The target is a DUF4878 domain-containing protein from Sulfurimonas.

Target sequence: MNLLKTSLILPALLLIGCSGSPKDAVSNMYDALQDGNIVKLVNNTGESLNIMLISNSLKECSVNKKGYTDNLKLTHDCLVEKYADLSYKDIDITLLSEDKGYAKVTVIANSKERTITLLVQKIDDTWIVQGLKSLDDII

Starting minibinder: MKFLKRLEQKDLTQEEVAEIVEEAMKEAKEEGKSPEEVMKELKEAAKGADRKKRRNYQIIILFIALIYAPLDYFKKIL

The predicted pose of the binder on its target:
């Protein structure tokens, strides 16, 4: 059906790499992790954070995976394995300034809820998740 | 590099990124350049780019590293 909103989602496709609100940056990051979508992940996160997420996924998952010819497919599969059953809710933004803030989000994984706090920043009119407020938090 | 014009346009899909990486690495192989050399050149080109171009460069660099760099490369960096 051409009414599947694929054409009506084109403004949202313009937001795949750019997020107009800090809440959208957080939701896009988690959606990208759930889908193993590396491009969407990079577009909604800071470089240090997305490299950490990818590298940790590879380190944790690669020991049990065979038959991969490169890390691209492996990273996709490892992200999906880790995050597909994760859900999130109650994203609460606290702005510190026009371009910085905290995002408090409830993450549900393995039947457990936890609340974590993310650092969000607007760079060149695009909101991204720059990092974790606490290094002990787990995305 | 001829593919750099594609980096200036729009937010790239994953399929477009894969195509650009394939083209870049084919050209690099013909010129005798390693993946590390290509990534370094892209990092230098990114310094002069605006925000949207820089993110596209970062994405291309990351894909090159994921596809072509040795598996232990990421263990050393992080």
């Amino acid at each position: 059906m051409n009414l599947l909103k694929t054409s009506l989602i084109l403004p949202a496709l313009l937001l795949i790499g750019c997020s107009g609100s800090p809440k959208d940056a957080v939701s896009n990051m988690y959606d990208a992790l759930q889908d193993g979508n590396i491009v969407k992940l990079v577009n909604n996160t800071g470089e240090s954070l997305n490299i950490m997420l990818i590298s940790n996924s590879l380190k944790e998952c690669s020991v049990n995976k065979k038959g991969y010819t490169d890390n691209l497919k492996l990273t996709h599969d490892c992200l999906v394995e880790k995050y597909a059953d994760l859900s999130y809710k109650d994203i609460d933004i606290t702005l510190l300034s026009e371009d910085k803030g905290y995002a408090k989000v409830t993450v549900i994984a393995n039947s457990k809820e936890r609340t974590i706090t993310l650092l969000v920043q607007k760079i060149d009119d695009t909101w991204i998740v720059q990092g974790l407020k606490s290094l002990d938090d787990i995305i | 590099m001829k593919f750099l014009k594609r980096l200036e346009q729009k937010d790239l899909t994953q399929e477009e990124v894969a195509e650009i990486v394939e083209e870049a690495m084919k050209e690099a192989k013909e010129e005798g350049k390693s993946p590390e050399e290509v990534m370094k050149e892209l990092k230098e080109a990114a310094k002069g780019a605006d925000r949207k171009k820089r993110r596209n460069y970062q994405i291309i660099i990351l894909f090159i590293a994921l596809i072509y760099a040795p598996l232990d490369y990421f263990k050393k960096i992080l």

All structures and binding effects here are computed rather than measured, so read each as a prediction.

## Variant 1: D11P, I67K

Binder loop residue D11 has no steady target contact, while I67 in helix 4 rests against target L72. With both substitutions installed, the design is predicted to be a superior binder, and it becomes the template for further changes.

P11 also lacks a steady contact. K67 still meets target L72, plausibly through its hydrocarbon stem, and binder L66 gains a backbone hydrogen bond to the same residue. Proline may stiffen the loop, but neither substitution is tested alone.

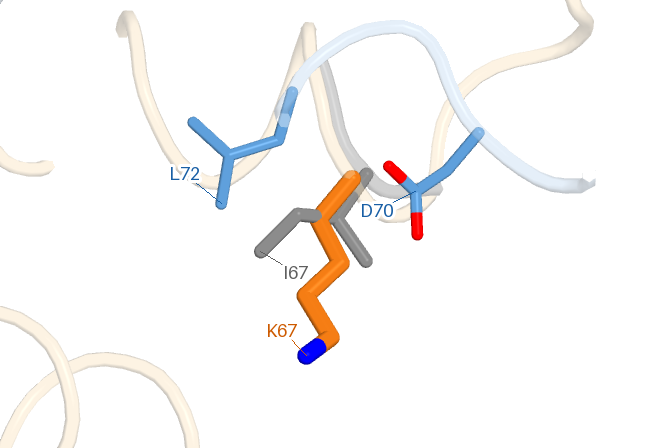
I67K near target D70 and L72, with the old side chain gray, the new one orange and target residues blue. Dashes in these pictures mark polar contacts in a single prediction; the discussion ignores those that don't recur across predictions.

## Variant 2: R51Y, Q58L, L78F

In helix 4, R51 touches target D124, while Q58 meets target V42 and E47 and hydrogen-bonds to N50. The binder's terminal L78 touches target S55. This variant is predicted to bind better and becomes the template.

Y51 now lies against target I123, L58 against target E47, and F78 against target I51. Pairing aromatic rings with isoleucines may bury enough nonpolar surface to outweigh the lost N50 bond.

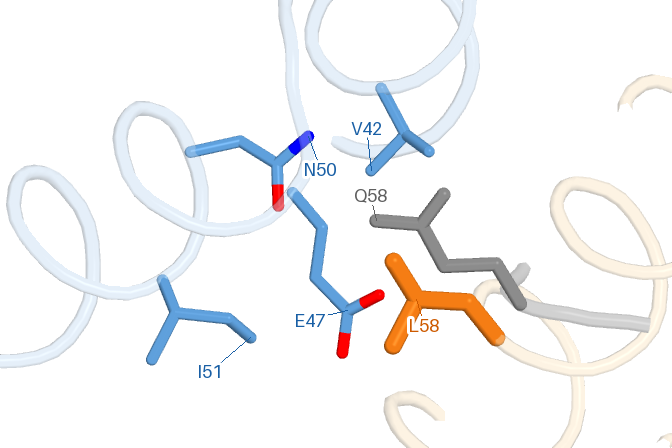
Q58L beside target V42, E47, N50 and I51.

## Variant 3: L62P

Binder L62, within helix 4, sits against target I51 and I54. Carrying L62P, the binder is severely impaired in predicted binding relative to the template, which stays.

No reliable bound arrangement emerges. Proline lacks the amide hydrogen a helix needs, so it probably distorts this contact helix.

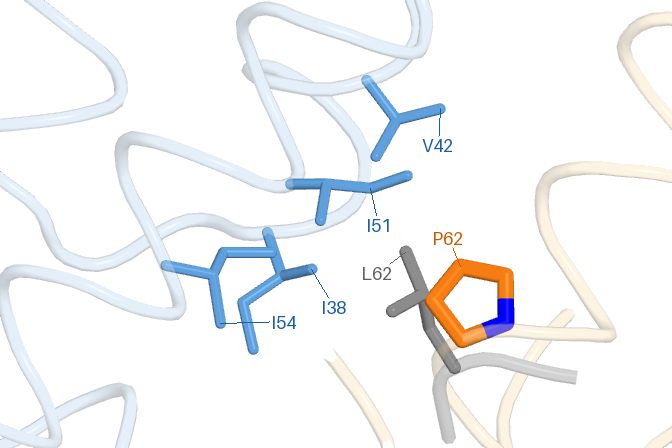
L62P with target I38, V42, I51 and I54.

## Variant 4: K75F

K75, in binder helix 5, has no lasting contact with the target. K75F raises predicted affinity and joins the template.

The ring lies against target S55, L58 and K59. A flat hydrophobic side chain likely suits the leucine and the lysine's stem better than another positive charge does.

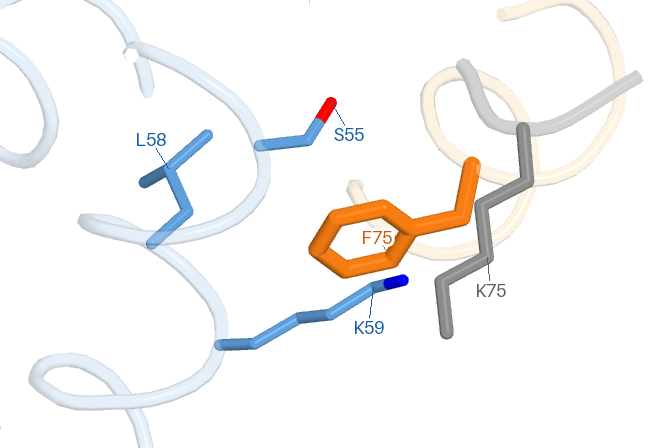
K75F with target S55, L58 and K59.

## Variant 5: R55S, L62Y

In helix 4, R55 leans on target V42 and N43, hydrogen-bonding to the latter, and L62 touches target I51. The variant's complex is likely about as tight as the template's, so neither substitution is kept.

S55 only grazes the arginine's partners. Y62 reaches target V42 and I54 and hydrogen-bonds to N50 and the I51 backbone. Gains at one position may offset losses at the other.

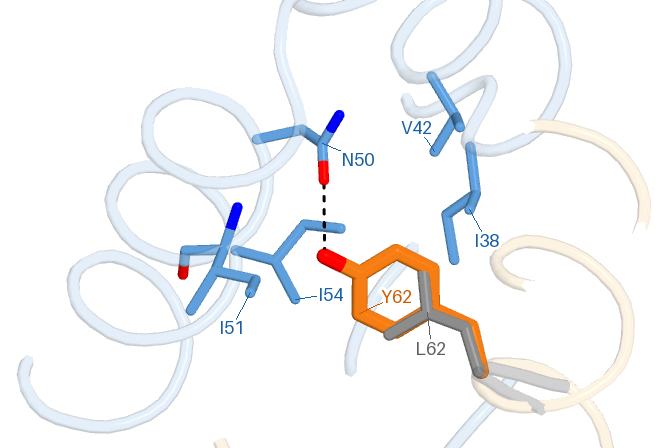
L62Y among target I38, V42, N50, I51 and I54.

## Variant 6: Q14E

Q14 in binder helix 2 touches target V39. With Q14E installed, the design is expected to be an equivalent binder, and the template stands.

Glutamate keeps that contact, suggesting that its similar shape serves equally well despite the charge.

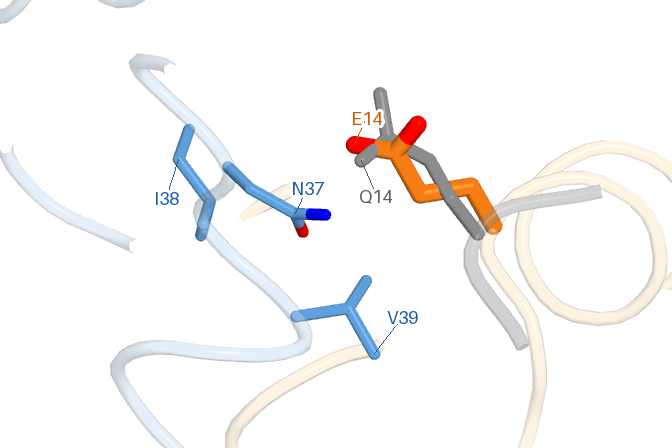
Q14E near target N37, I38 and V39.

## Variant 7: Y51R, A69L, F75K

Binder Y51 meets target I123, loop residue A69 brushes target N71, and F75 covers target S55, L58 and K59. This variant is predicted to bind worse and is dropped.

R51 still reaches target I123, and L69's backbone hydrogen-bonds to target N71, but K75 only skims target K59 and S62. Since K75F helped on its own, reversing it probably contributes to the decline.

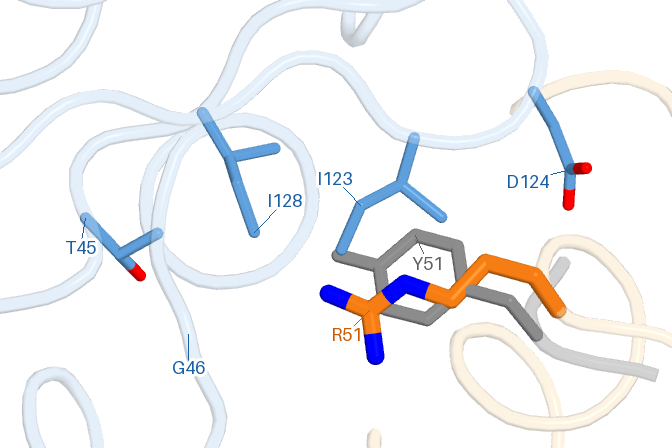
Y51R with target T45, G46, I123, D124 and I128.

## Variant 8: E23Q, M39S, Y73F

These binder residues lie in helices 2, 3 and 5, respectively, and none steadily touches the target. Carrying all three substitutions, the binder is improved in predicted binding and becomes the template.

The new residues make no steady contact either. Elsewhere, binder K52 picks up target D124, binder L62 shifts from target I51 to I54, and F75 loses target L58. These mixed changes do not explain the gain.

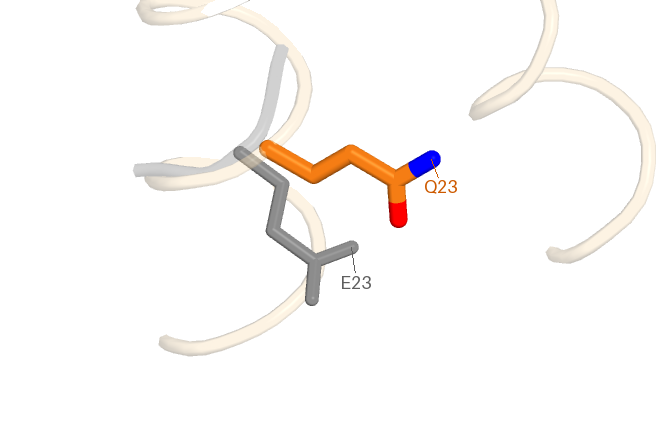
E23Q, with no target residue near enough to draw.

## Variant 9: L66N

L66 in helix 4 nestles against target N71, L72 and T75, forming backbone-to-backbone hydrogen bonds with the first two. L66N sharply lowers predicted affinity, so leucine stays.

The backbone bonds survive, but contact with target T75 disappears. Asparagine is similar in size yet polar, and burying its amide probably carries a cost that leucine avoids.

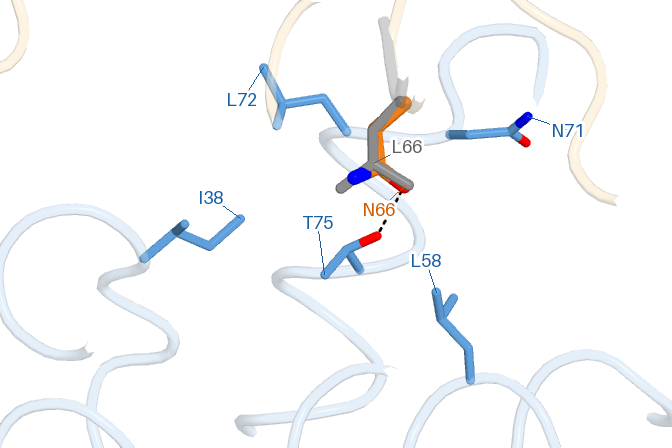
L66N among target I38, L58, N71, L72 and T75.

## Variant 10: R55S, F63M, F74R

Binder R55 engages target V42 and N43. F63 in helix 4 contacts target I38, V39 and L72, while F74 in helix 5 contacts target I54, S55 and L58. The resulting complex is likely much looser, and the template is retained.

S55 loses the hydrogen bond to target N43, M63 loses target V39, and R74 trades its packing for a hydrogen bond to target S62. R55S was tolerated alongside L62Y, so the missing rings are the likelier cause, though neither is isolated.

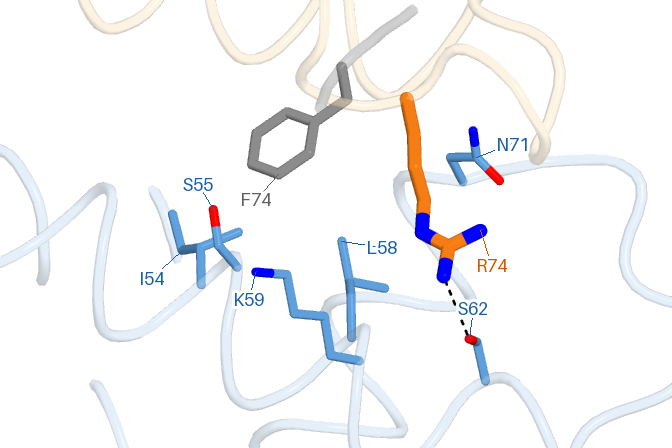
F74R with target I54, S55, L58, K59, S62 and N71.

## Variant 11: P11A, Y51R, L62P

Binder P11 grazes target C18 and N43, Y51 meets target I123, and L62 meets target I54. With these substitutions installed, the design is predicted to be a far inferior binder and is discarded.

The binder shifts on the target. P62 touches target I51, while A11 and R51 have no steady partners. As in variant 3, proline probably disturbs helix 4.

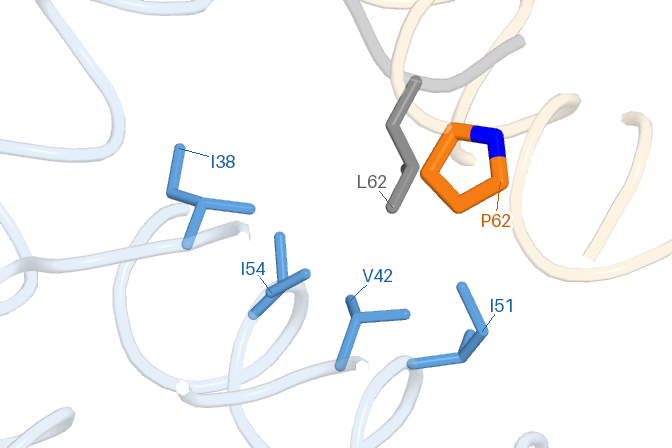
L62P near target I38, V42, I51 and I54.

## Variant 12: F74M, F75S

In helix 5, F74 rests on target I54, S55 and L58, and F75 on target S55 and K59. This variant is predicted to bind far worse, so both rings stay.

M74 only brushes target L58 and N71, and S75 has no steady contact. Flexible methionine and small serine apparently cannot cover the surface the rings did.

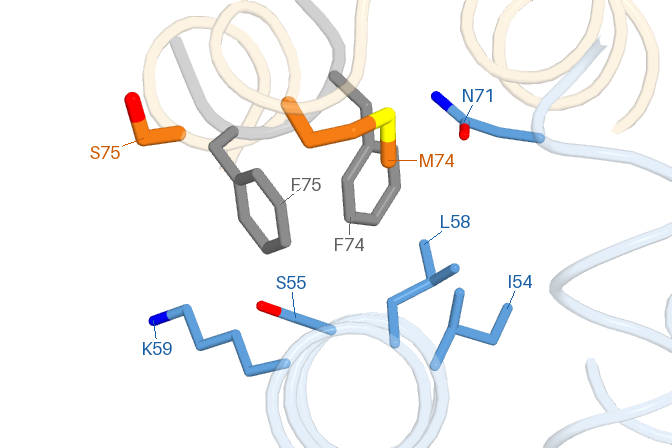
F74M and F75S with target I54, S55, L58, K59 and N71.

## Variant 13: I59S

I59 in helix 4 touches target V39 and V42. Carrying I59S, the binder is essentially unchanged in predicted binding, and the template keeps isoleucine.

Serine retains target V39 but loses V42, while binder L62 regains target I51. Hydrophobic bulk seems dispensable here, even though the position is in the interface.

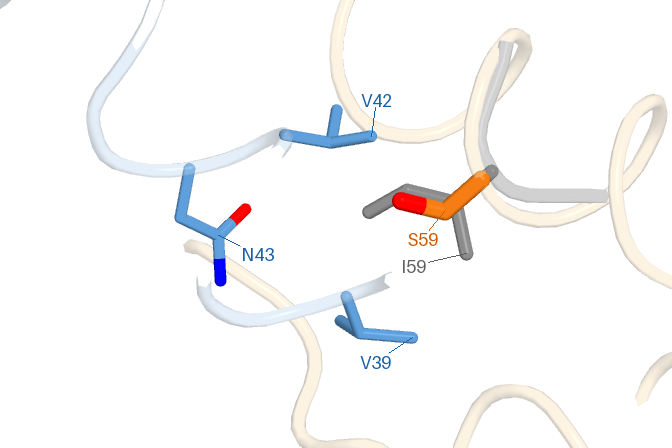
I59S beside target V39, V42 and N43.

## Variant 14: K67F, P70G, F75K

Binder K67 meets target L72, loop residue P70 skims target N71, and F75 lies on target S55 and K59. Together, the substitutions greatly lower predicted affinity, and none is kept.

The binder cannot be placed with confidence, so its new contacts are unknown. Losing F75 is a plausible contributor, and glycine may loosen the loop leading into helix 5.

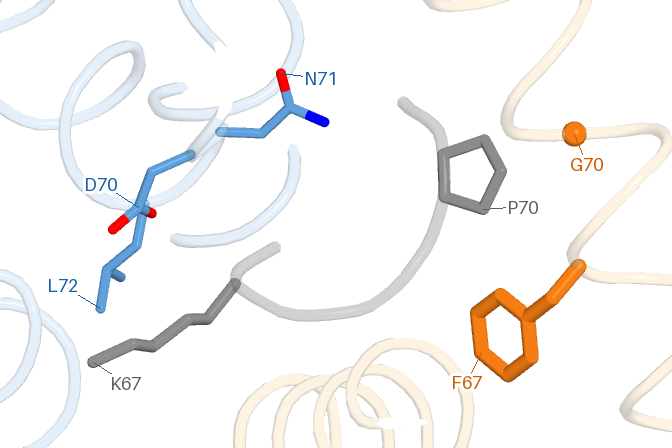
K67F and P70G laid onto the template's pose, near target D70, N71 and L72.

## Variant 15: I59K, L62V, F63M

Along helix 4, I59 touches target V39 and V42, L62 target I54, and F63 target I38, V39 and L72. The variant's complex is likely looser, leaving the template in place.

The new lysine hydrogen-bonds to target N43, but both it and M63 lose target V39, and binder V62 hardly reaches the target. Since position 59 tolerated serine, thinner packing at 62 and 63 is the likelier explanation, although lysine may have its own cost.

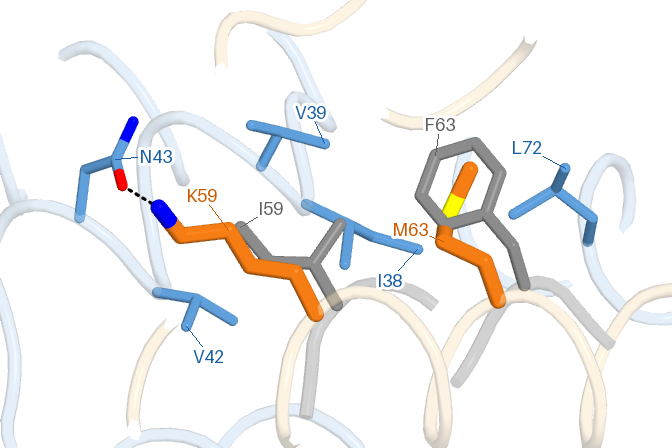
I59K and F63M with target I38, V39, V42, N43 and L72.

## Variant 16: F74G, F75Q

Binder F74 and F75 together span target I54, S55, L58 and K59. With both replaced, the design is expected to be a much poorer binder, and the template stands.

G74 scarcely touches target L58, and Q75 finds no steady partner. Lost aromatic packing again seems responsible, and glycine may also weaken helix 5.

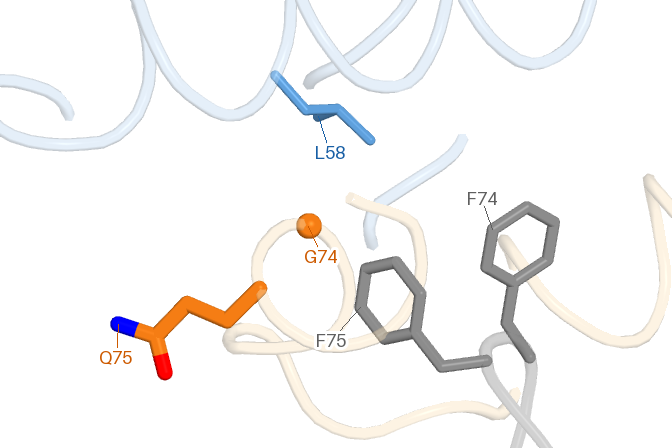
F74G and F75Q near target L58, with the old binder laid onto the new pose.

## What this target wants

The best design is variant 8, which carries D11P, E23Q, M39S, R51Y, Q58L, I67K, Y73F, K75F and L78F and is predicted to bind far better than the start.

Final sequence: MKFLKRLEQKPLTQEEVAEIVEQAMKEAKEEGKSPEEVSKELKEAAKGADYKKRRNYLIIILFIALKYAPLDFFFKIF

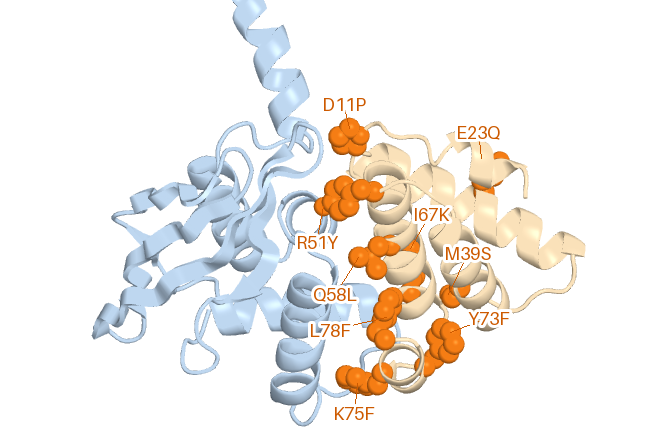
The final complex, with the target pale blue, the binder pale orange and side chains that differ from the start as orange spheres.

The predictions favor a largely hydrophobic face built from binder helices 4 and 5. On helix 4, they favor leucine at 66 against target N71, L72 and T75, and probably large side chains at 62 and 63 against target I54, I38 and V39. On helix 5, they favor phenylalanines at 74 and 75 along the target helix from I54 to K59, with the most direct evidence for F75.

Binder Y51, L58 and F78 are supported only as a group. Binder R55 supplies a hydrogen bond to target N43 but can give way to serine alongside L62Y, while position 14 accepts glutamate and position 59 serine. The predictions argue against proline at 62, polar asparagine at 66, and trading the rings at 74 and 75 for small, flexible or charged side chains.